# Shaping a minibinder for a protein-tyrosine-phosphatase

The target is a protein-tyrosine-phosphatase from Lactobacillales.

Target sequence: MIVHPERNAHFREDPNHLLPFLDMGCLAQLTAPSYVGVFGKDIQKTAKTMVKHNLVQMAASDAHGVSKRTFYLKECYKQIGKDFGKEKVVQMKQVAKDLINGDEISYPVYEEVKKKKFGLF

Starting binder: SDAERAERRLEELAEEFRRRGASQELGIELFDLFQAVDESEELSRAEKRGFFRRLMRLAPRMARAYARQQRRRRRRGGQ

Every structure and every effect on binding described here comes from computation, not from experiment.

## 1. E39A/A59V

The starting binder is the first template, the design that candidates are built from and compared with. Its E39, on helix 2, only grazes target H4, while A59, on helix 3, rests on target P20 and F21. What does E39A/A59V do?

Predicted affinity is much lower. A39 has no lasting contact and V59 keeps the alanine's partners, but binder L30 loses target F21 and binder D38 loses target N8. A branched valine may nudge the helices out of place, though neither swap is tested alone.

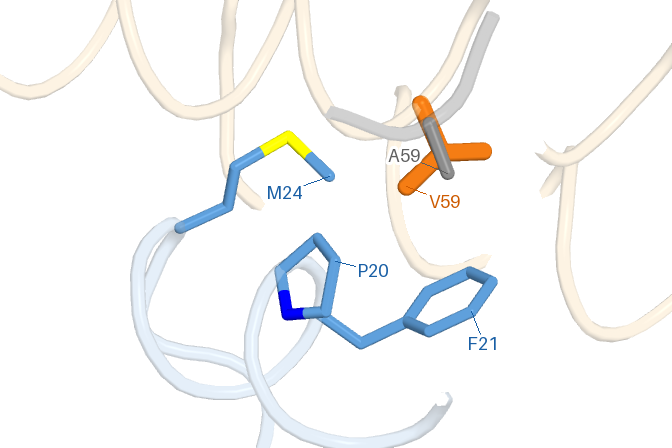
A59V beside target P20, F21 and M24, with the old side chain gray, the new one orange and target residues blue. The close-ups each come from a single predicted structure, whose polar contacts are dashed; the text counts only contacts that most of the models share.

## 2. F31Q/M56E

On helix 2, F31 nestles among target I2, P5, F11 and F21. On helix 3, M56 lies against target H10 and H17. How does F31Q/M56E compare?

It ranks far worse. E56 hydrogen-bonds to both histidines, but Q31 reaches only I2 and F21, and binder Q35 loses both its hydrogen bonds. The new polar contacts probably cannot repay the removal of a ring from a hydrophobic pocket.

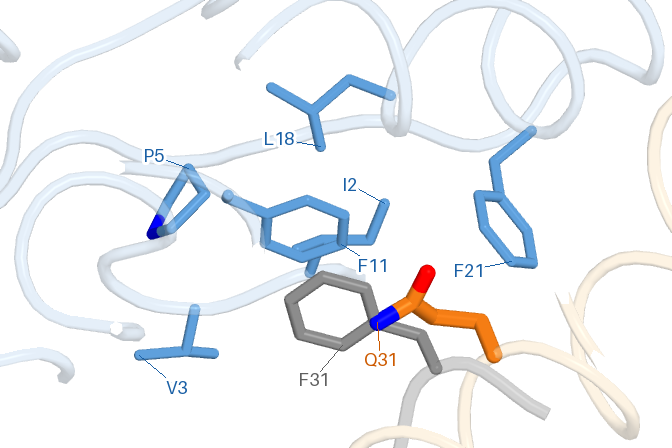
F31Q among target I2, P5, F11 and F21.

## 3. F31W/A59V

What if F31W/A59V enlarges the ring in that same pocket, along with the alanine facing target P20 and F21?

The pair is expected to hurt binding. Both positions keep their partners, yet binder L30 loses target F21, F34 loses target F11, and Q35 loses its bond to the target V3 backbone. The added bulk seems to displace neighbors without finding new partners.

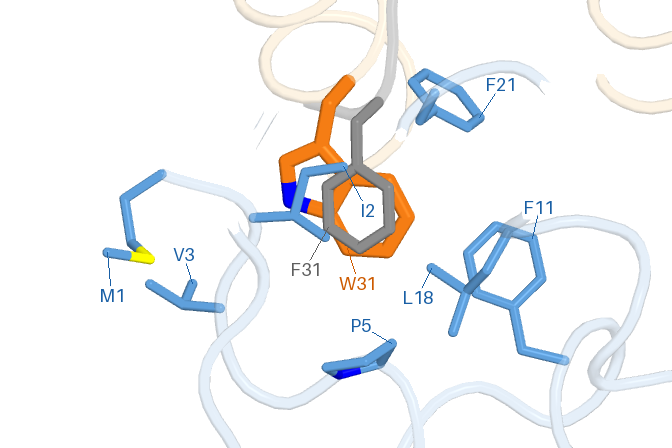
F31W with target I2, V3, P5, F11 and F21.

## 4. F52Y/P60F

Along helix 3, F52 touches target H10 and P60 touches target P20. Does F52Y/P60F make a difference?

Predicted affinity is about the same, and the template stays. Y52 and F60 meet the same residues as before, suggesting that these positions have room for larger groups but little use for them.

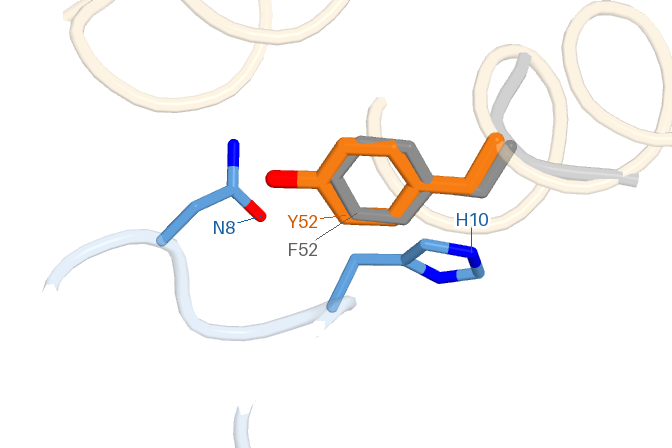
F52Y near target N8 and H10.

## 5. L30R/D38S/Y66T

Binder L30 leans on target F21, and Y66 covers target D23 and M24. Binder D38 touches target N8 and hydrogen-bonds to the A9 backbone. What follows from L30R/D38S/Y66T?

The candidate ranks far worse. It cannot be placed reliably on the target, so its contacts are unknown. A charge beside F21 and two shortened side chains are all plausible causes.

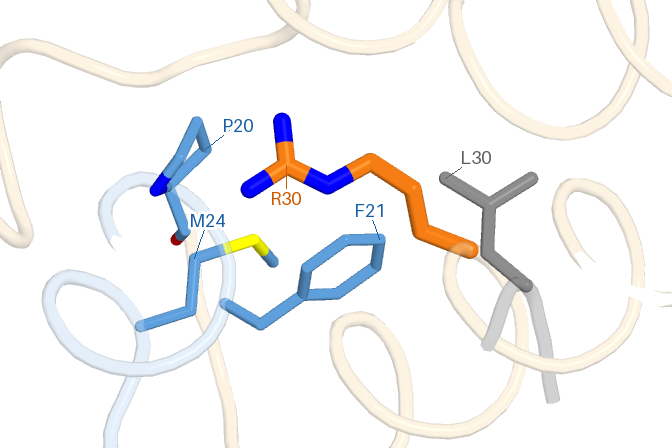
L30R with target P20, F21 and M24.

## 6. L30V/D38L

L30V/D38L shortens the leucine on target F21 and makes the aspartate beside target N8 and A9 hydrophobic. How does it fare?

It is predicted to weaken binding greatly. V30 still reaches F21 and L38 still touches N8, but the A9 bond is gone and binder F34 loses target F11. Leucine's side chain cannot accept a hydrogen bond from a backbone NH, which may explain part of the drop.

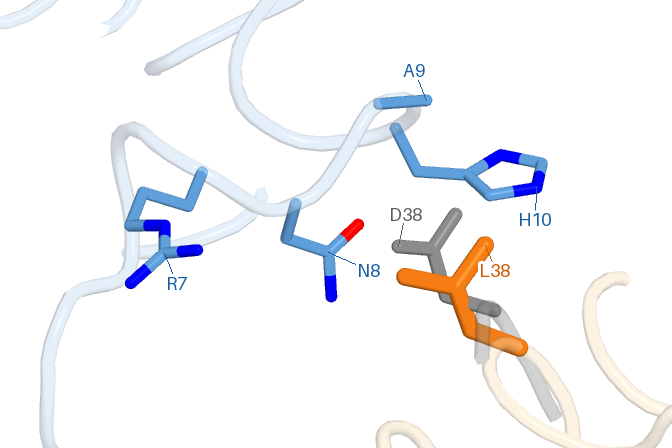
D38L beside target R7, N8, A9 and H10.

## 7. Q24N/M56E

Early in helix 2, Q24 lies against target G25 and C26 and hydrogen-bonds to the G25 backbone. Binder M56 contacts target H10 and H17. What comes of Q24N/M56E?

Predicted affinity is far lower, and no trustworthy bound arrangement emerges. Asparagine may be too short for the backbone bond. M56E also appears in candidate 2, which casts suspicion on the charge without isolating it.

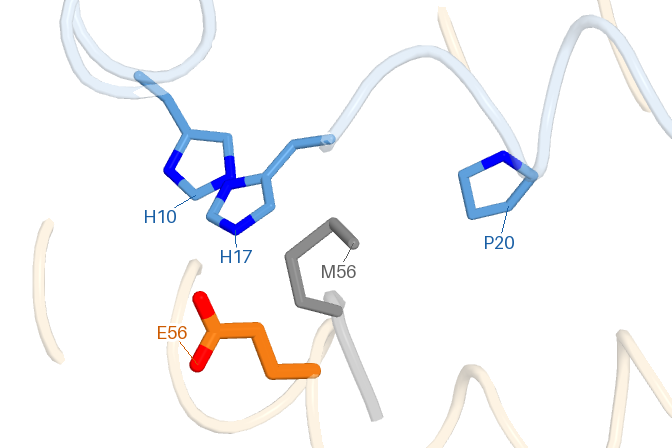
M56E laid onto the template's pose, with target H10, H17 and P20.

## 8. F34Y/D38L

Binder F34 sits against target H10, F11 and F21, one turn from D38 and its bond to target A9. Where does F34Y/D38L rank?

It ranks worse. Y34 touches target N8, H10 and F11 but leaves F21, and L38 keeps only N8. Binder Q35 loses both hydrogen bonds, and F31 loses target P5. The polar network around N8 appears to suffer.

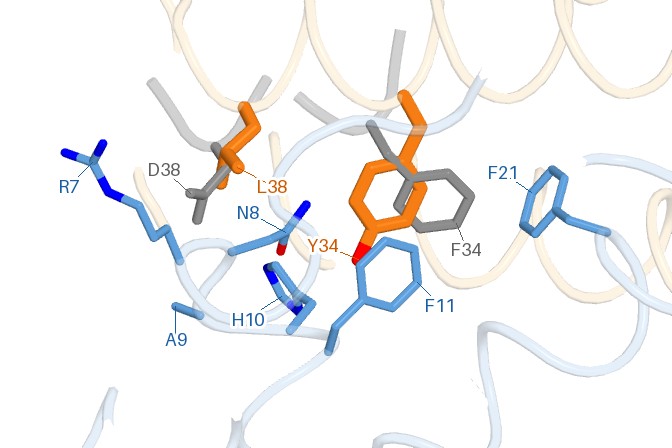
F34Y and D38L with target N8, A9, H10, F11 and F21.

## 9. F34Y/Q35I

Binder Q35 hydrogen-bonds to target N8 and the V3 backbone, while F34 meets target H10, F11 and F21. What about F34Y/Q35I?

This is expected to hurt binding. Y34 bonds to H10 but again leaves F21, and I35 merely rests against N8. Binder D38 gains a bond to N8, while F31 loses target P5. The hydroxyl may draw ring 34 toward polar partners, and isoleucine cannot replace glutamine's bonds.

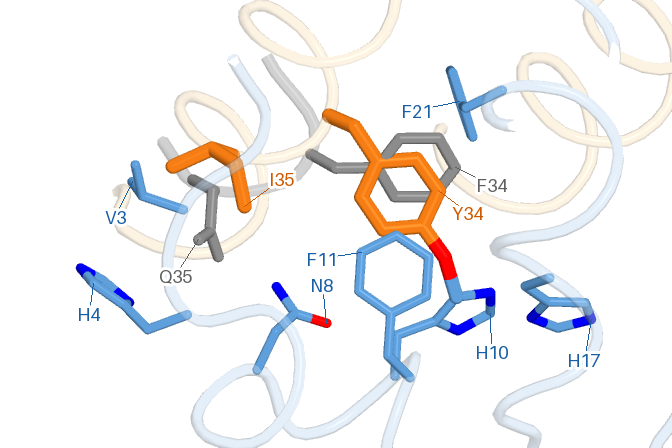
F34Y and Q35I with target V3, N8, H10, F11 and F21.

## 10. F52Y/Y66P

On helix 3, F52 meets target H10, and Y66 meets target D23 and M24. What is the effect of F52Y/Y66P?

Predicted affinity is much lower. Y52 keeps H10, but P66 makes no stable contact and the binder shifts. Since candidate 4 tolerates F52Y, proline is the likelier cause: it removes the aromatic ring and interrupts a helix's backbone hydrogen bonds.

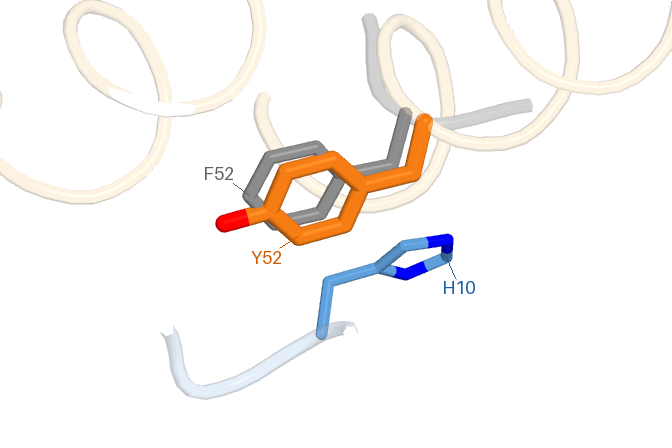
F52Y beside target H10.

## 11. M56F/Y66L

M56F/Y66L puts a ring where methionine touches target H10 and H17, and removes the ring over target D23 and M24. How does the trade work out?

It is predicted to weaken binding. F56 adds target F11, but L66 retains only M24. On helix 2, D38 gains a bond to target N8, while Q24, F31 and Q35 lose target C26, P5 and V3 respectively. A local gain may come at the cost of the neighboring helix's fit.

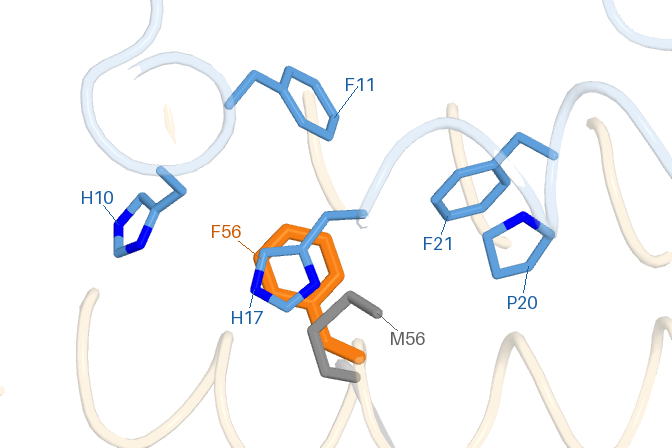
M56F among target H10, F11, H17 and P20.

## 12. L30M/F34Q/A63E

Binder L30 touches target F21, F34 touches target H10, F11 and F21, and A63 touches target P20. What does L30M/F34Q/A63E bring?

It ranks far worse. M30 keeps F21, but Q34 hardly reaches the target. E63 contacts P20, D23 and M24, placing two negative charges close together, and binder A59 and P60 each lose a contact. Repulsion from target D23 probably contributes, perhaps alongside the polar residue at 34.

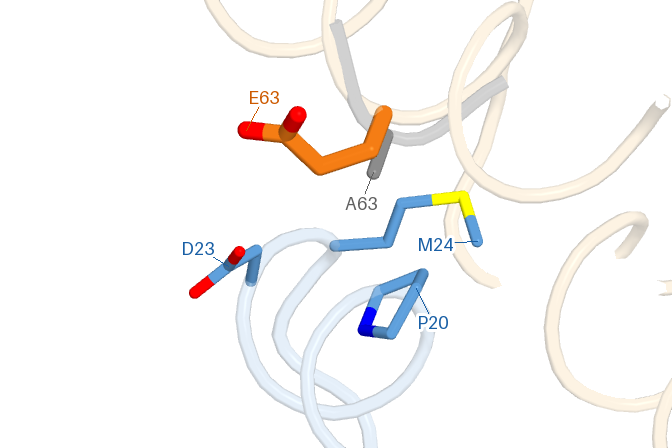
A63E near target P20, D23 and M24.

## 13. F31Y/M56Q

Binder F31 occupies the pocket of target I2, P5, F11 and F21, and M56 lies on target H10 and H17. How does F31Y/M56Q compare?

It is predicted to strengthen binding and becomes the template. Y31 keeps the pocket and adds a hydrogen bond to the target V3 backbone. Q56 stays against both histidines, bonding to H10 and the H17 backbone, and the backbone of binder F34 gains a bond to target N8. Both swaps add hydrogen bonds without sacrificing packing or introducing charge, which likely explains their joint effect.

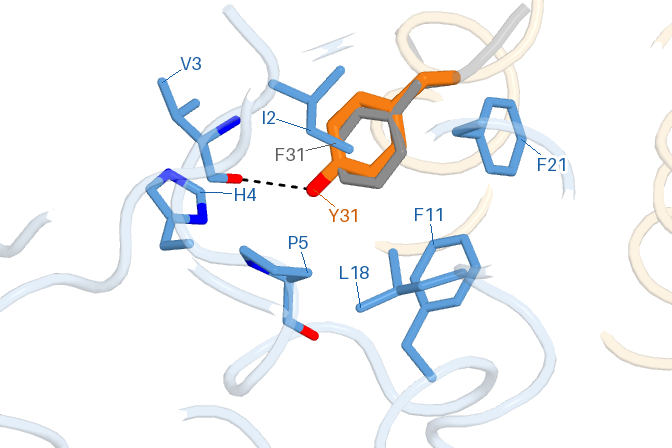
F31Y with target I2, V3, P5, F11 and F21.

## 14. Y31F/A59L

Binder Y31 now fills the pocket and bonds to target V3, while A59 still faces target P20 and F21. What happens with Y31F/A59L?

Predicted affinity is far lower. F31 keeps the packing but lacks the V3 bond, and L59 touches P20 and F21. Binder L30 loses target F21, F34 loses its bond to target N8, and Q56 its bond to target H17. The missing hydroxyl and crowding by leucine could each contribute.

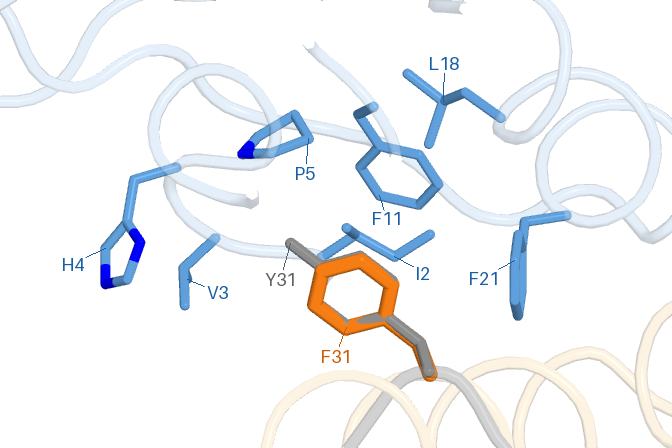
Y31F among target I2, V3, P5, F11 and F21.

## 15. I28V/F34A/Q56L

Binder I28 brushes target M1, I2 and C26. Binder F34 contacts target N8, H10, F11 and F21, and Q56 bonds to target H10 and H17. Where does I28V/F34A/Q56L land?

It ranks about level, so the template is unchanged. V28 remains peripheral, A34 only skims N8, and L56 touches just H17. Binder F52 newly reaches target F11 and H17, perhaps filling vacated space, but the contacts do not fully explain why so many losses cost so little.

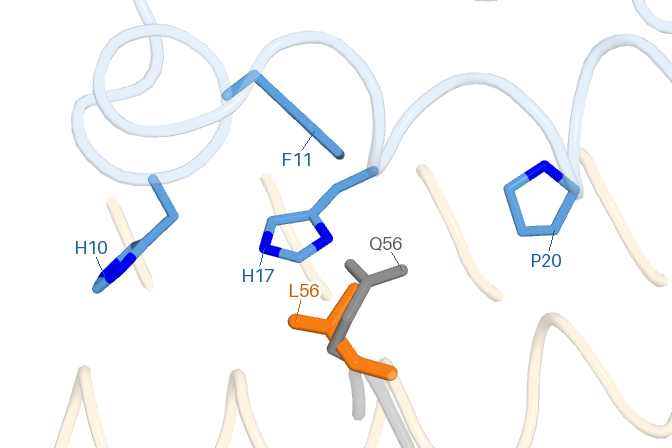
Q56L beside target H10, F11, H17 and P20.

## 16. Q56L/A59F/A63V

Along one face of helix 3, Q56 bonds to target H10 and H17, A59 meets target P20 and F21, and A63 meets P20. What does the more hydrophobic Q56L/A59F/A63V do?

It is expected to hurt binding severely, and the modelled complex is too uncertain to supply contacts. Candidate 15 tolerates Q56L in different company, so enlarging both alanines over P20 is a reasonable suspect.

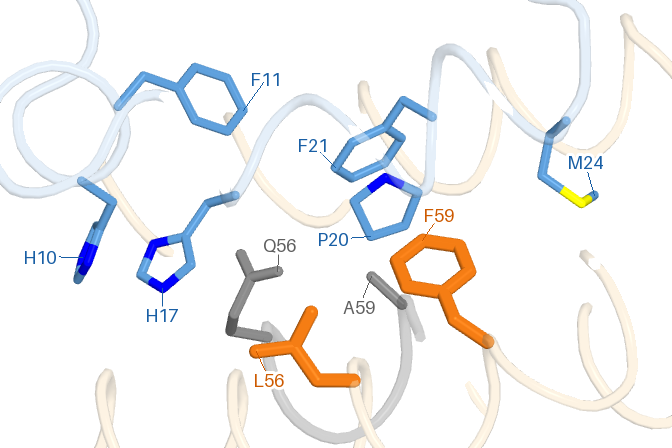
Q56L and A59F with target H10, H17, P20 and F21.

## 17. G27A/A59L/P60I

On helix 2, G27 scarcely reaches target F21, M24 and C26. Binder A59 rests on target P20 and F21, and P60 on P20. How does G27A/A59L/P60I fare?

Predicted affinity is higher, and this candidate becomes the template. A27 settles against F21 and M24, L59 holds P20 and F21, and I60 only grazes P20. Binder I28 now engages target M1 and I2, Q24 moves its hydrogen bond from the backbone of target G25 to that of M24, and L30 loses F21.

Alanine adds a methyl group to the interface, and replacing glycine and proline may steady both helices. Because A59L also occurs in candidate 14, its value probably depends on its neighbors.

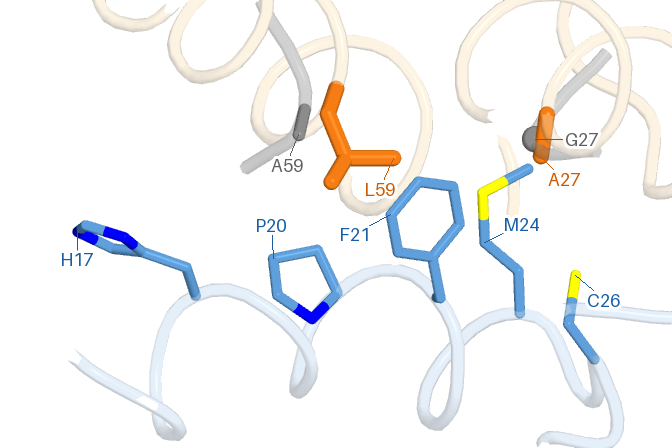
A59L and G27A with target P20, F21, M24 and C26.

## 18. A27L/Y31E/Y66F

In this template, A27 touches target F21 and M24, and Y66 touches M24. Binder Y31 lies against target I2, F11 and F21 and bonds to V3. What results from A27L/Y31E/Y66F?

It ranks far worse. L27 and F66 keep their partners, but E31 retains only F21 and bonds to the target M1 backbone. Binder I28 loses target M1 and I2. Gains elsewhere, including a salt bridge from binder R49 to target E13, do not compensate. A charge in place of the pocket's ring is probably the main cost.

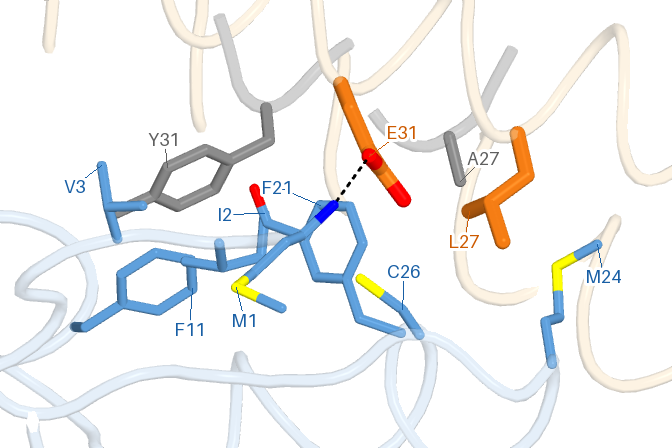
Y31E and A27L with target M1, I2, V3, F11, F21 and M24.

## 19. Q24Y/Y31W/A63V

Binder Q24 bonds to the target M24 backbone and touches C26, Y31 bonds to target V3 from its pocket, and A63 meets target P20 and M24. What if Q24Y/Y31W/A63V enlarges all three?

The swaps are predicted to weaken binding. Y24 keeps C26 and bonds to the target M1 backbone instead, and V63 adds target D23. W31 adds target P5 but lacks the V3 bond, while binder I28 loses target I2. Extra surface seems a poor substitute for a well-placed hydroxyl, though the three effects cannot be separated.

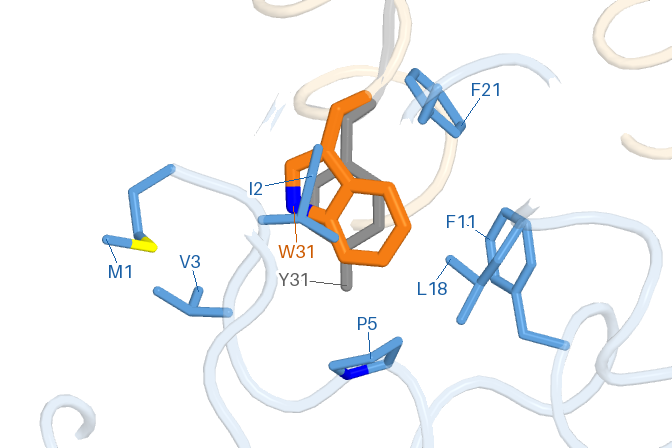
Y31W among target I2, V3, P5, F11 and F21.

## What the target wants from a binder

The best design is candidate 17, which carries G27A/F31Y/M56Q/A59L/P60I. It ranks far better than the starting binder, and its interface is predicted with confidence.

Final binder: SDAERAERRLEELAEEFRRRGASQELAIELYDLFQAVDESEELSRAEKRGFFRRLQRLLIRMARAYARQQRRRRRRGGQ

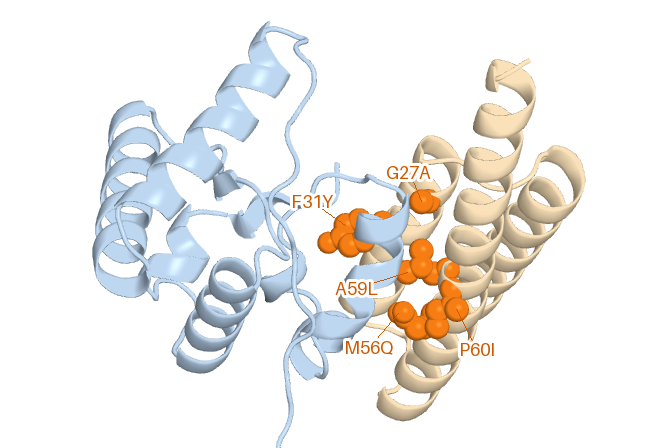
The final complex, with the target pale blue, the binder pale orange and side chains that differ from the start as orange spheres.

The predictions favor two helices that cover the target's hydrophobic I2, F11, P20, F21 and M24 while hydrogen-bonding to nearby backbone and polar groups. Swaps always come in combination here, so each positional preference is an inference.

On binder helix 2, they favor tyrosine at 31, which both fills the pocket and bonds to target V3, together with alanine at 27 and the packing of I28. Binder Q24, Q35 and D38 supply hydrogen bonds worth keeping. Phenylalanine suits 34, although alanine is tolerated in one combination.

On helix 3, they favor neutral glutamine at 56 against the target histidines, and leucine at 59 when accompanied by A27, Y31 and I60. Position 63 is best left small, with binder F52 on target H10, and M62 and Y66 over target M24. Positions 52 and 60 allow some variety.

The predictions disfavor glutamine, glutamate or tryptophan at 31, tyrosine or glutamine at 34, and hydrophobic replacements at 35 and 38. They also count against glutamate at 56 or 63, valine or phenylalanine at 59, and proline at 66. A new contact is most promising when the surrounding packing and hydrogen bonds largely survive it.